How do you hold on to a protein surface that offers mostly methyl groups and bare backbone? That was the problem at this site on 2-amino-4-hydroxy-6-hydroxymethyldihydropteridine pyrophosphokinase, a folate pathway enzyme from Pseudomonadota. An alanine-rich helix ran through a short loop into a strand, putting nonpolar patches right beside polar peptide groups.

Here is the target: MRAPVLAYIGLGANLGAPVAALQNALAALAALPQCTLLRHSALYGSTPVDSSGPDYVNAVAELSTTLTAPALLQALQQLEQGAGRERPYRNAPRTLDLDLLLFGGATIHSPTLTVPHPRMRERAFVLLPLAELLPAHFNAADLAAVQGQSIWRMAG

And here is the starting minibinder, 69 residues long: NYYGKKMAKRKKAKRKIKQALNKSGLSRKERLLLGKNVAKVFKKQMKGDKEFVKELDRIIKAIEKLQKQ

Co-folded model of the target and the binder:
């Protein structure tokens, strides 16, 4: 039996009802075999960086899992696909994005997966919810680097 | 056997729903919503088990009643 690992999943959506989409995704994560949803961050709203599309809603979930990182990634991709992952045009709103941010203390570099996620320190909509769960992982300089990005913590 | 595997799947689903309803660190509002949504996930996954789907519908309705309190 594999020892459990703490995995951190970034969640994002801006199509239709994004708050409902994230709440449904959290439930889907909680229902995964070999996984336990331990915590999740508050929801955060943000404006798209490069487009005029609808605002995003983001969160981070902490899972305890006995899945391998590739198996967890596959499960996340299946959940995205079940949520109707469609991009009919460039910069179209996203139904649901699920990203593997951290997988224990592992460093992974493969064609399909990079962990720690390469942009988690560059995007406020990843960093702030992740720092809510892992405050010791991030210092004042990390937070200052993203302070100019439009983001707000949503009421729970 | 087939019946035993069916009962095992039902037990797993109910355990996951209960875990969501009792999750420490979440408010009552959050636990009820998470539990309802987990039940809906299993309703979709187990749609071929029509008797259990009826049980899941009853659980969802009970949670919705609690959400109104």
């Amino acid at each position: 039996m594999r020892a459990p690992v703490l995995a951190y999943i970034g969640l994002g959506a801006n199509l239709g009802a994004p708050v409902a989409a994230l709440q449904n995704a959290l439930a889907a994560l909680a229902a995964l075999p070999q996984c336990t949803l331990l915590r999740h961050s508050a929801l955060y709203g943000s404006t798209p960086v490069d487009s005029s599309g609808p605002d995003y809603v983001n969160a981070v979930a902490e899972l305890s899992t006995t899945l391998t990182a590739p198996a967890l990634l596959q499960a996340l991709q299946q959940l995205e696909q079940g949520a109707g992952r469609e991009r009919p045009y460039r910069n179209a709103p996203r139904t649901l994005d699920l990203d593997l941010l951290l997988f224990g203390g592992a460093t992974i570099h493969s064609p399909t997966l990079t962990v720690p996620h390469p942009r988690m320190r560059e995007r406020a909509f990843v960093l702030l919810p992740l720092a809510e769960l892992l405050p010791a992982h991030f210092n004042a300089a990390d937070l200052a680097a993203v302070q100019g990005q439009s983001i707000w913590r949503m009421a729970g | 056997n087939y019946y035993g595997k069916k009962m095992a799947k039902r037990k797993k689903a109910k355990r996951k729903i209960k875990q969501a309803l009792n999750k420490s660190g979440l408010s009552r509002k959050e636990r009820l919503l998470l539990g309802k949504n987990v039940a809906k996930v299993f309703k979709k996954q187990m749609k071929g088990d029509k008797e259990f789907v009826k049980e899941l519908d009853r659980i969802i309705k009970a949670i919705e009643k609690l959400q109104k309190q």

All the structures and outcomes I describe were computed rather than measured, and real binding may differ.

At the start, the binder's second helix lay along the target's helix, its first helix reached toward the target's loop, and the loop between the two met the target's strand. Each design made one swap in the best sequence so far, which I'll call the parent, and was judged against it.

## Design 1: V41F

Per the model, binding after V41F moved sharply downward relative to the parent. V41, on the binder's second helix, had rested against target A27, A28 and A31. With phenylalanine there, the binder could no longer be placed with confidence. Alanines let a neighboring helix come very close, so my inference is that the ring had too little room.

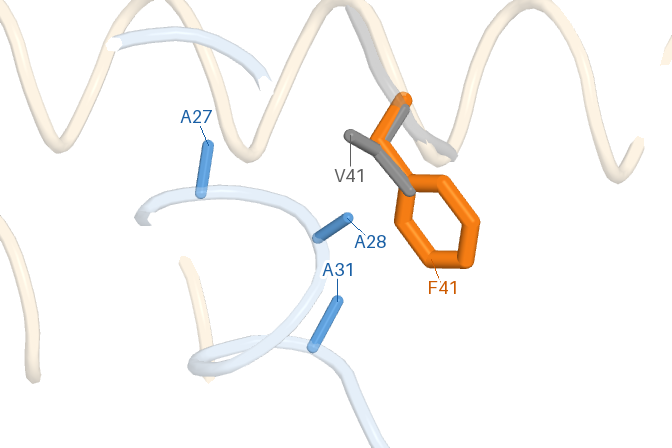
V41F laid onto the parent's pose, with the old side chain in gray, the new one in orange, and target A27, A28 and A31 in blue. The close-ups each come from a single predicted structure, whose polar contacts are dashed; the text counts only contacts that most of the models share.

## Design 2: N37S

N37S raised a flag for a possible large loss of predicted affinity. This second-helix asparagine had only grazed target Q23, N24 and A27, yet the serine variant had no dependable bound arrangement. Such light contacts don't explain so large an effect.

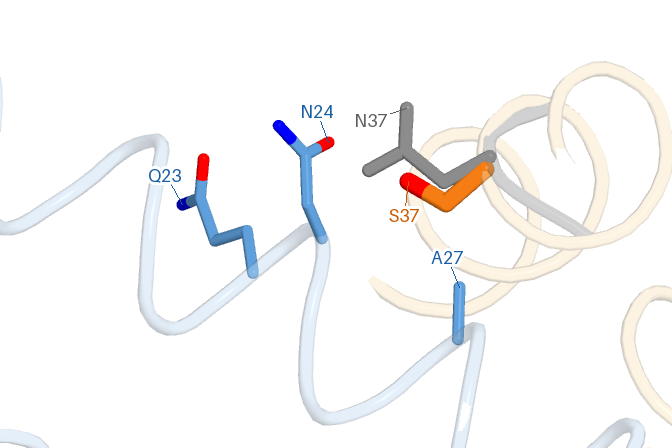
N37S superimposed on the parent's pose, near target Q23, N24 and A27.

## Design 3: L33H

For L33H, the computed binding verdict was strongly unfavorable. L33, also on the second helix, had leaned on target Q23, and with histidine the model found no convincing complex. Glutamine has a polar tip, but its methylene groups offer a leucine some nonpolar surface. A flat, more polar imidazole may have covered that surface poorly.

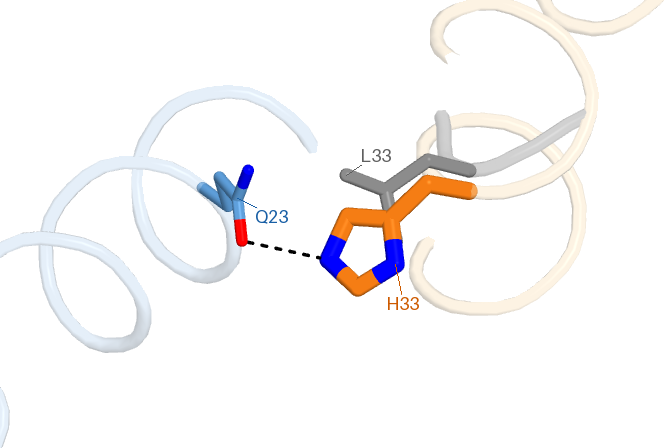
L33H beside target Q23.

## Design 4: K16M

Predicted binding to the target after K16M was, tentatively, much reduced. From the first helix, K16 had made hydrogen bonds to the backbone of target A30, L32 and C35 while lying against A31. Methionine left the binder's position uncertain.

Think about what happens where a helix ends: its last carbonyls lack their usual partners, and a lysine's ammonium group suits them well. Methionine has similar reach but donates no side-chain hydrogen bond, which probably accounted for the loss.

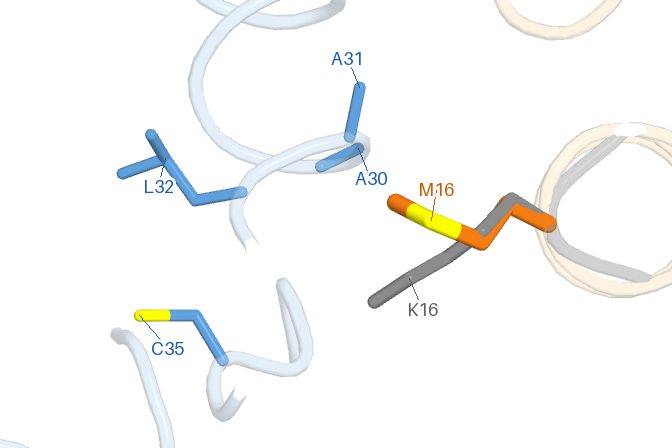
K16M set onto the parent's pose, with target A30, A31, L32 and C35.

## Design 5: F42E

What was modeled here was F42E, and it appeared to impair binding severely. F42, on the second helix, had covered target A31, and the glutamate variant gave no trustworthy placement. An alanine methyl offers a carboxylate nothing in return for the water it must shed, so the swap likely traded useful packing for a desolvation cost.

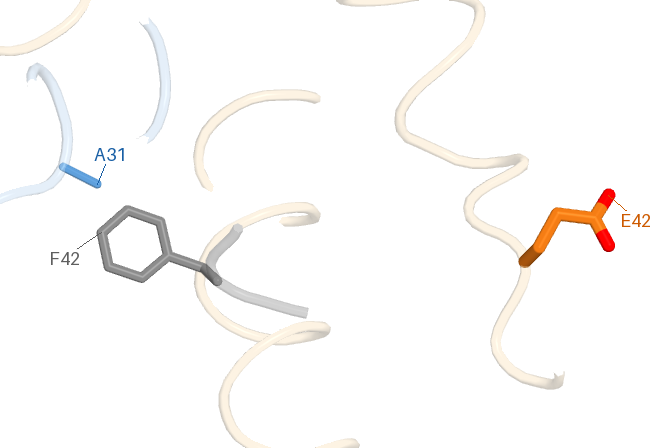
F42E overlaid on the parent's pose at target A31.

## Design 6: K12L

Under K12L, the predicted affinity of the binder moved upward. K12, on the first helix, had made no lasting contact with the target, whereas leucine just brushed P33 in the target's loop. Proline's ring is a reasonable nonpolar partner, though the touch was too light to be a full explanation. Leucine may also have steadied a helix crowded with positive charges. This design became the parent.

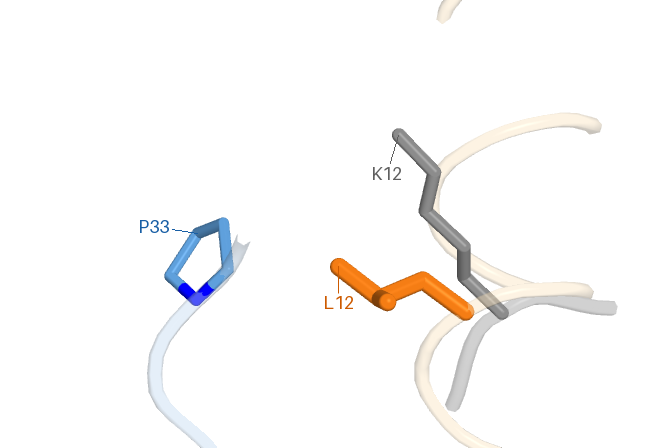
K12L next to target P33.

## Design 7: F42E

F42E came up again, now alongside L12, and the model put its binding far below the new parent's. Once more, the ring's contact with target A31 gave way to a complex that could not be reliably predicted. Whatever L12 contributed, it apparently could not make up for replacing this aromatic group with a charge.

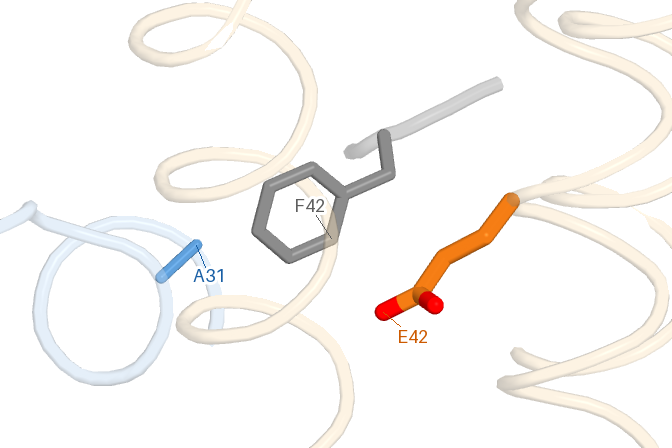
F42E laid onto the pose of the K12L parent, with target A31.

## Design 8: N37R

The flag on N37R was a possible steep drop in computed affinity. Asparagine had sat at the edge of contact with target Q23, N24 and A27, and arginine yielded no credible docking. Both a smaller and a much larger side chain had now fared badly here. Perhaps asparagine's size and polarity suited the gap, but the contacts left the reason open.

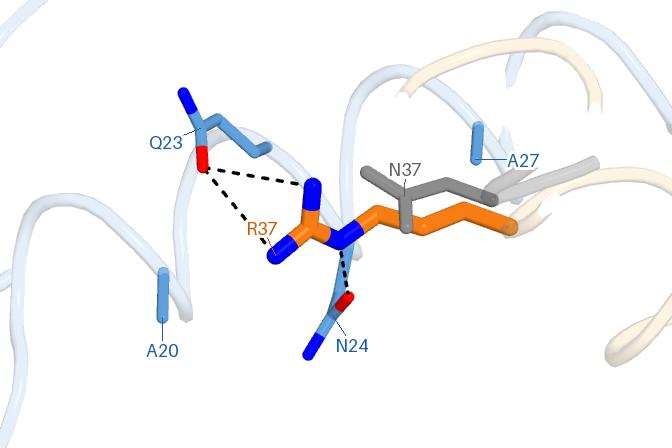
N37R with target A20, Q23, N24 and A27.

## Design 9: K16F

Looking at K16F, the predicted verdict on binding was heavily unfavorable. The parent's lysine had bonded to the backbone of target A30, L32 and C35, and with phenylalanine the model could not settle on a binding mode. Like methionine, the ring had no donor for those carbonyls, suggesting that nonpolar bulk was no substitute for the ammonium group.

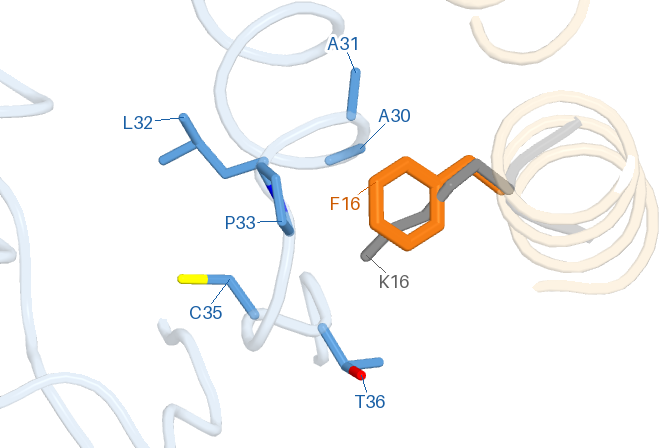
K16F placed on the parent's pose, along target residues A30, A31, L32, P33, C35 and T36.

## Design 10: L33S

After L33S, modeled binding to the target was reduced, tentatively. Serine did not maintain leucine's contact with target Q23. The effect also spread: binder L26 came off target H40, and binder L34 came off target L26. I read this as a sign that L33 helped seat the second helix and the loop before it, something a small polar residue did less well.

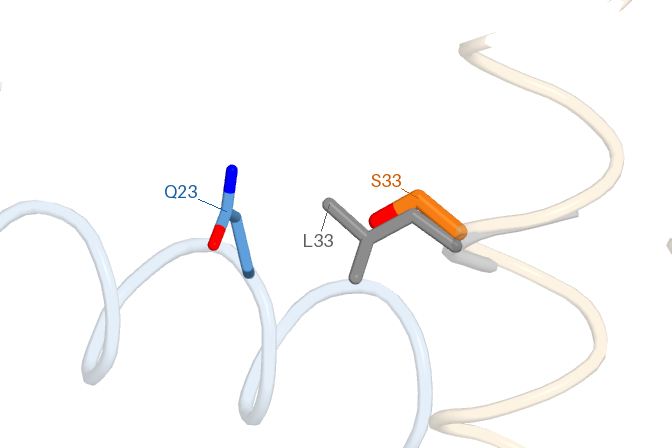
L33S shown with target Q23.

## Design 11: L34D

The model next took L34D, which appeared to weaken binding drastically. L34, on the binder's second helix, had nestled against target L26 and A27, and aspartate left no well-defined complex. Aspartate is charged and a poor helix former, so it may have both spoiled a hydrophobic contact and unsettled the helix carrying it.

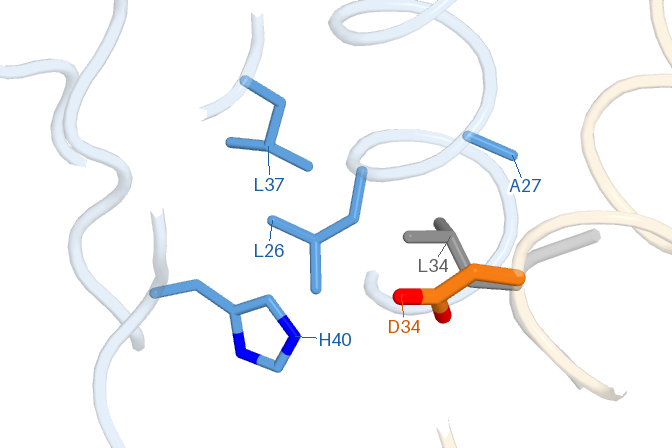
L34D among target L26, A27, L37 and H40.

## Design 12: L33Q

With L33Q, the binder's expected affinity moved downward. You might imagine two glutamines pairing through their amides, but the new residue made no steady contact where leucine had met target Q23. Histidine, serine and glutamine differ in shape and are all more polar than leucine, so the simplest inference is that this position favored a nonpolar side chain.

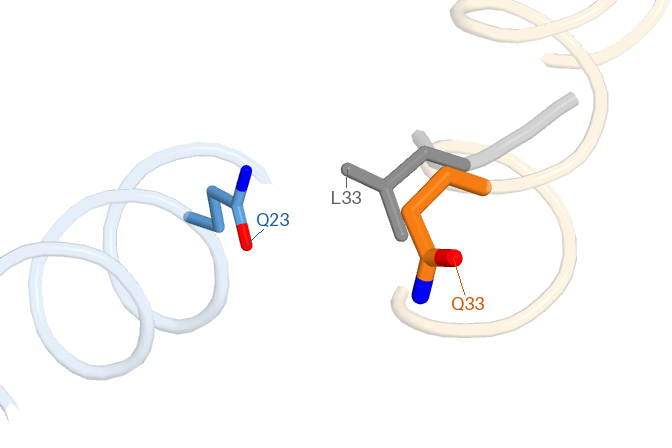
L33Q across from target Q23.

## Design 13: G25R

According to the model, G25R moved binding sharply upward from the parent. G25, in the binder's loop, had no persistent target contact, while the new arginine lay against R39 on the target's strand. Binder K23 also gained packing against target L37.

Two positive charges may look like odd partners. But arginines have long aliphatic stems and flat guanidinium groups that can associate despite their charge. That added surface, perhaps helped by a less flexible loop, plausibly outweighed the repulsion. The parent now carried K12L+G25R.

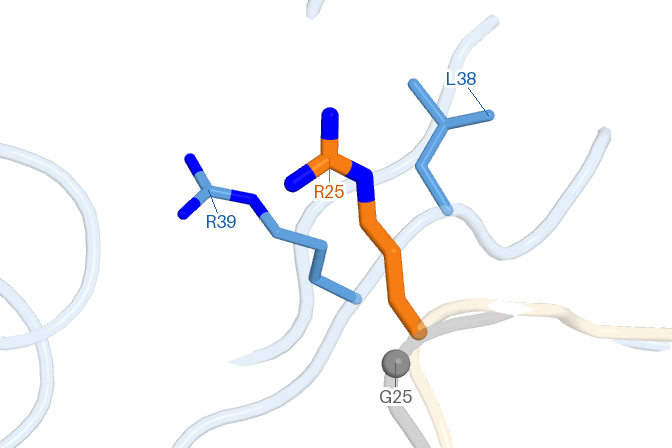
G25R alongside target L38 and R39.

## Design 14: E30D

E30D was flagged as possibly making no difference to predicted affinity. E30, on the second helix, had only skimmed target H40, and aspartate, with the same charge but one methylene less, fell out of contact. That touch seemed to be worth little in this parent, which kept its glutamate.

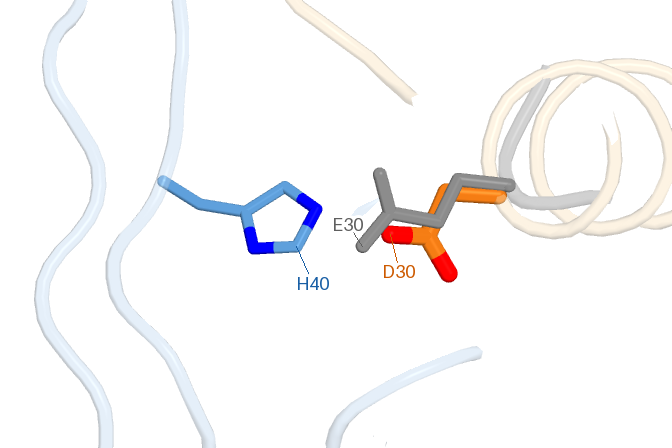
E30D near target H40.

## Design 15: V38L

On V38L, the model's binding verdict was very unfavorable. V38, on the second helix, had sat on target A27, and leucine extended that contact to A30 and A31. Meanwhile, however, binder L34 lost target L26, and binder V41 lost target A31. The longer side chain probably acted as a wedge between the helices. So when one residue gains contacts, check what its neighbors gave up.

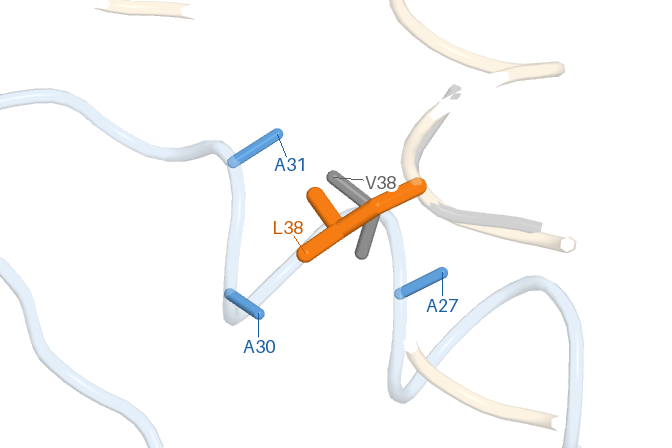
V38L facing target A27, A30 and A31.

## Design 16: K16Y

Computed binding after K16Y was, tentatively, greatly diminished. Lysine had lain across target A30 and A31 and bonded to the backbone of A30, L32 and C35, whereas tyrosine produced no secure fit. Tyrosine can donate a hydrogen bond, but a neutral hydroxyl on a rigid ring presumably could not serve a cluster of carbonyls as a flexible, charged lysine did.

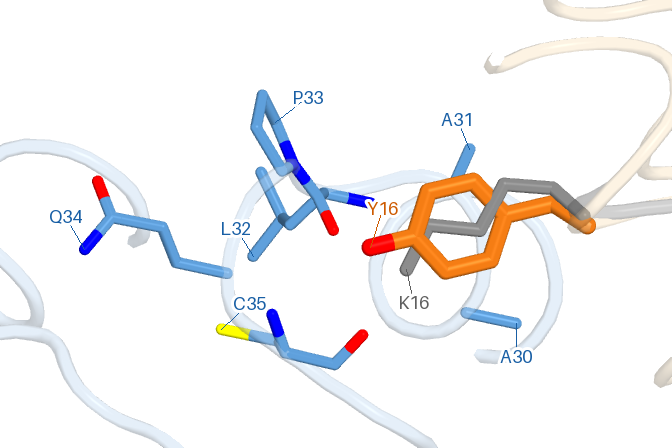
K16Y mapped onto the parent's pose, with target residues A30 through C35.

## Design 17: K23N

The swap modeled in this case was K23N, and it appeared to enhance binding greatly. In the binder's loop, K23 had packed against target L37 and hydrogen-bonded to its backbone. Asparagine gave up the packing but bonded to the backbone of both target L37 and L38. Its short amide can donate and accept, which likely matched the strand's exposed peptide groups with less flexibility to lose. This swap was kept.

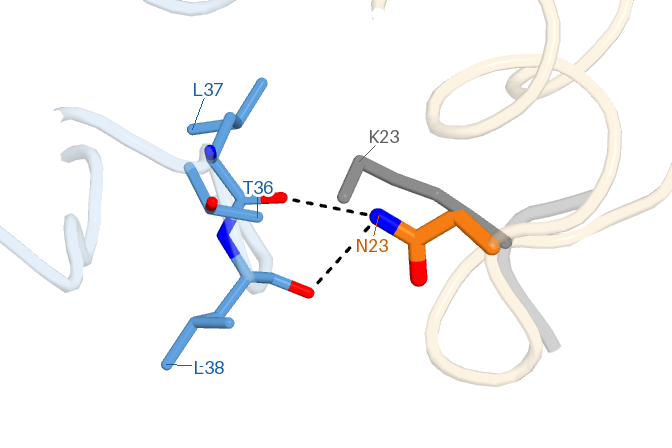
K23N beside target T36, L37 and L38.

## What the target asked for

The best design overall was K12L+G25R+K23N, with a confidently predicted interface and modeled binding far better than the start's.

Here is its sequence: NYYGKKMAKRKLAKRKIKQALNNSRLSRKERLLLGKNVAKVFKKQMKGDKEFVKELDRIIKAIEKLQKQ

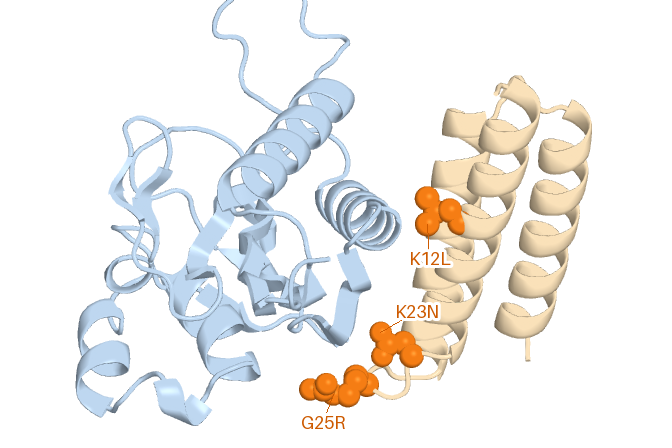
The whole final complex, with the target in pale blue, the binder in pale orange, and the side chains changed by K12L+G25R+K23N as orange spheres.

Against the target's helix, the predictions favored a closely fitted nonpolar face. Binder L33 met target Q23, binder L34 met target L26, A27 and L37, and binder V38, V41 and F42 together covered target A27 and A31. They favored keeping the valines small, avoiding polar or charged replacements at binder positions 33, 34 and 42, and leaving N37 alone despite its faint contacts.

At the target's exposed backbone, they favored polar groups matched to the local structure: lysine at binder position 16 for the end of the helix, and asparagine at 23 for the strand. Methionine and aromatic rings at 16 were all strongly disfavored.

Around the edges, they favored leucine at binder position 12, near target P33, and arginine at 25, which joined binder L26 against target R39, while position 30 tolerated either acid. If you design for this site, the predictions point toward keeping the helices close, keeping charge off the alanine patch, and giving the exposed backbone well-placed hydrogen-bond partners.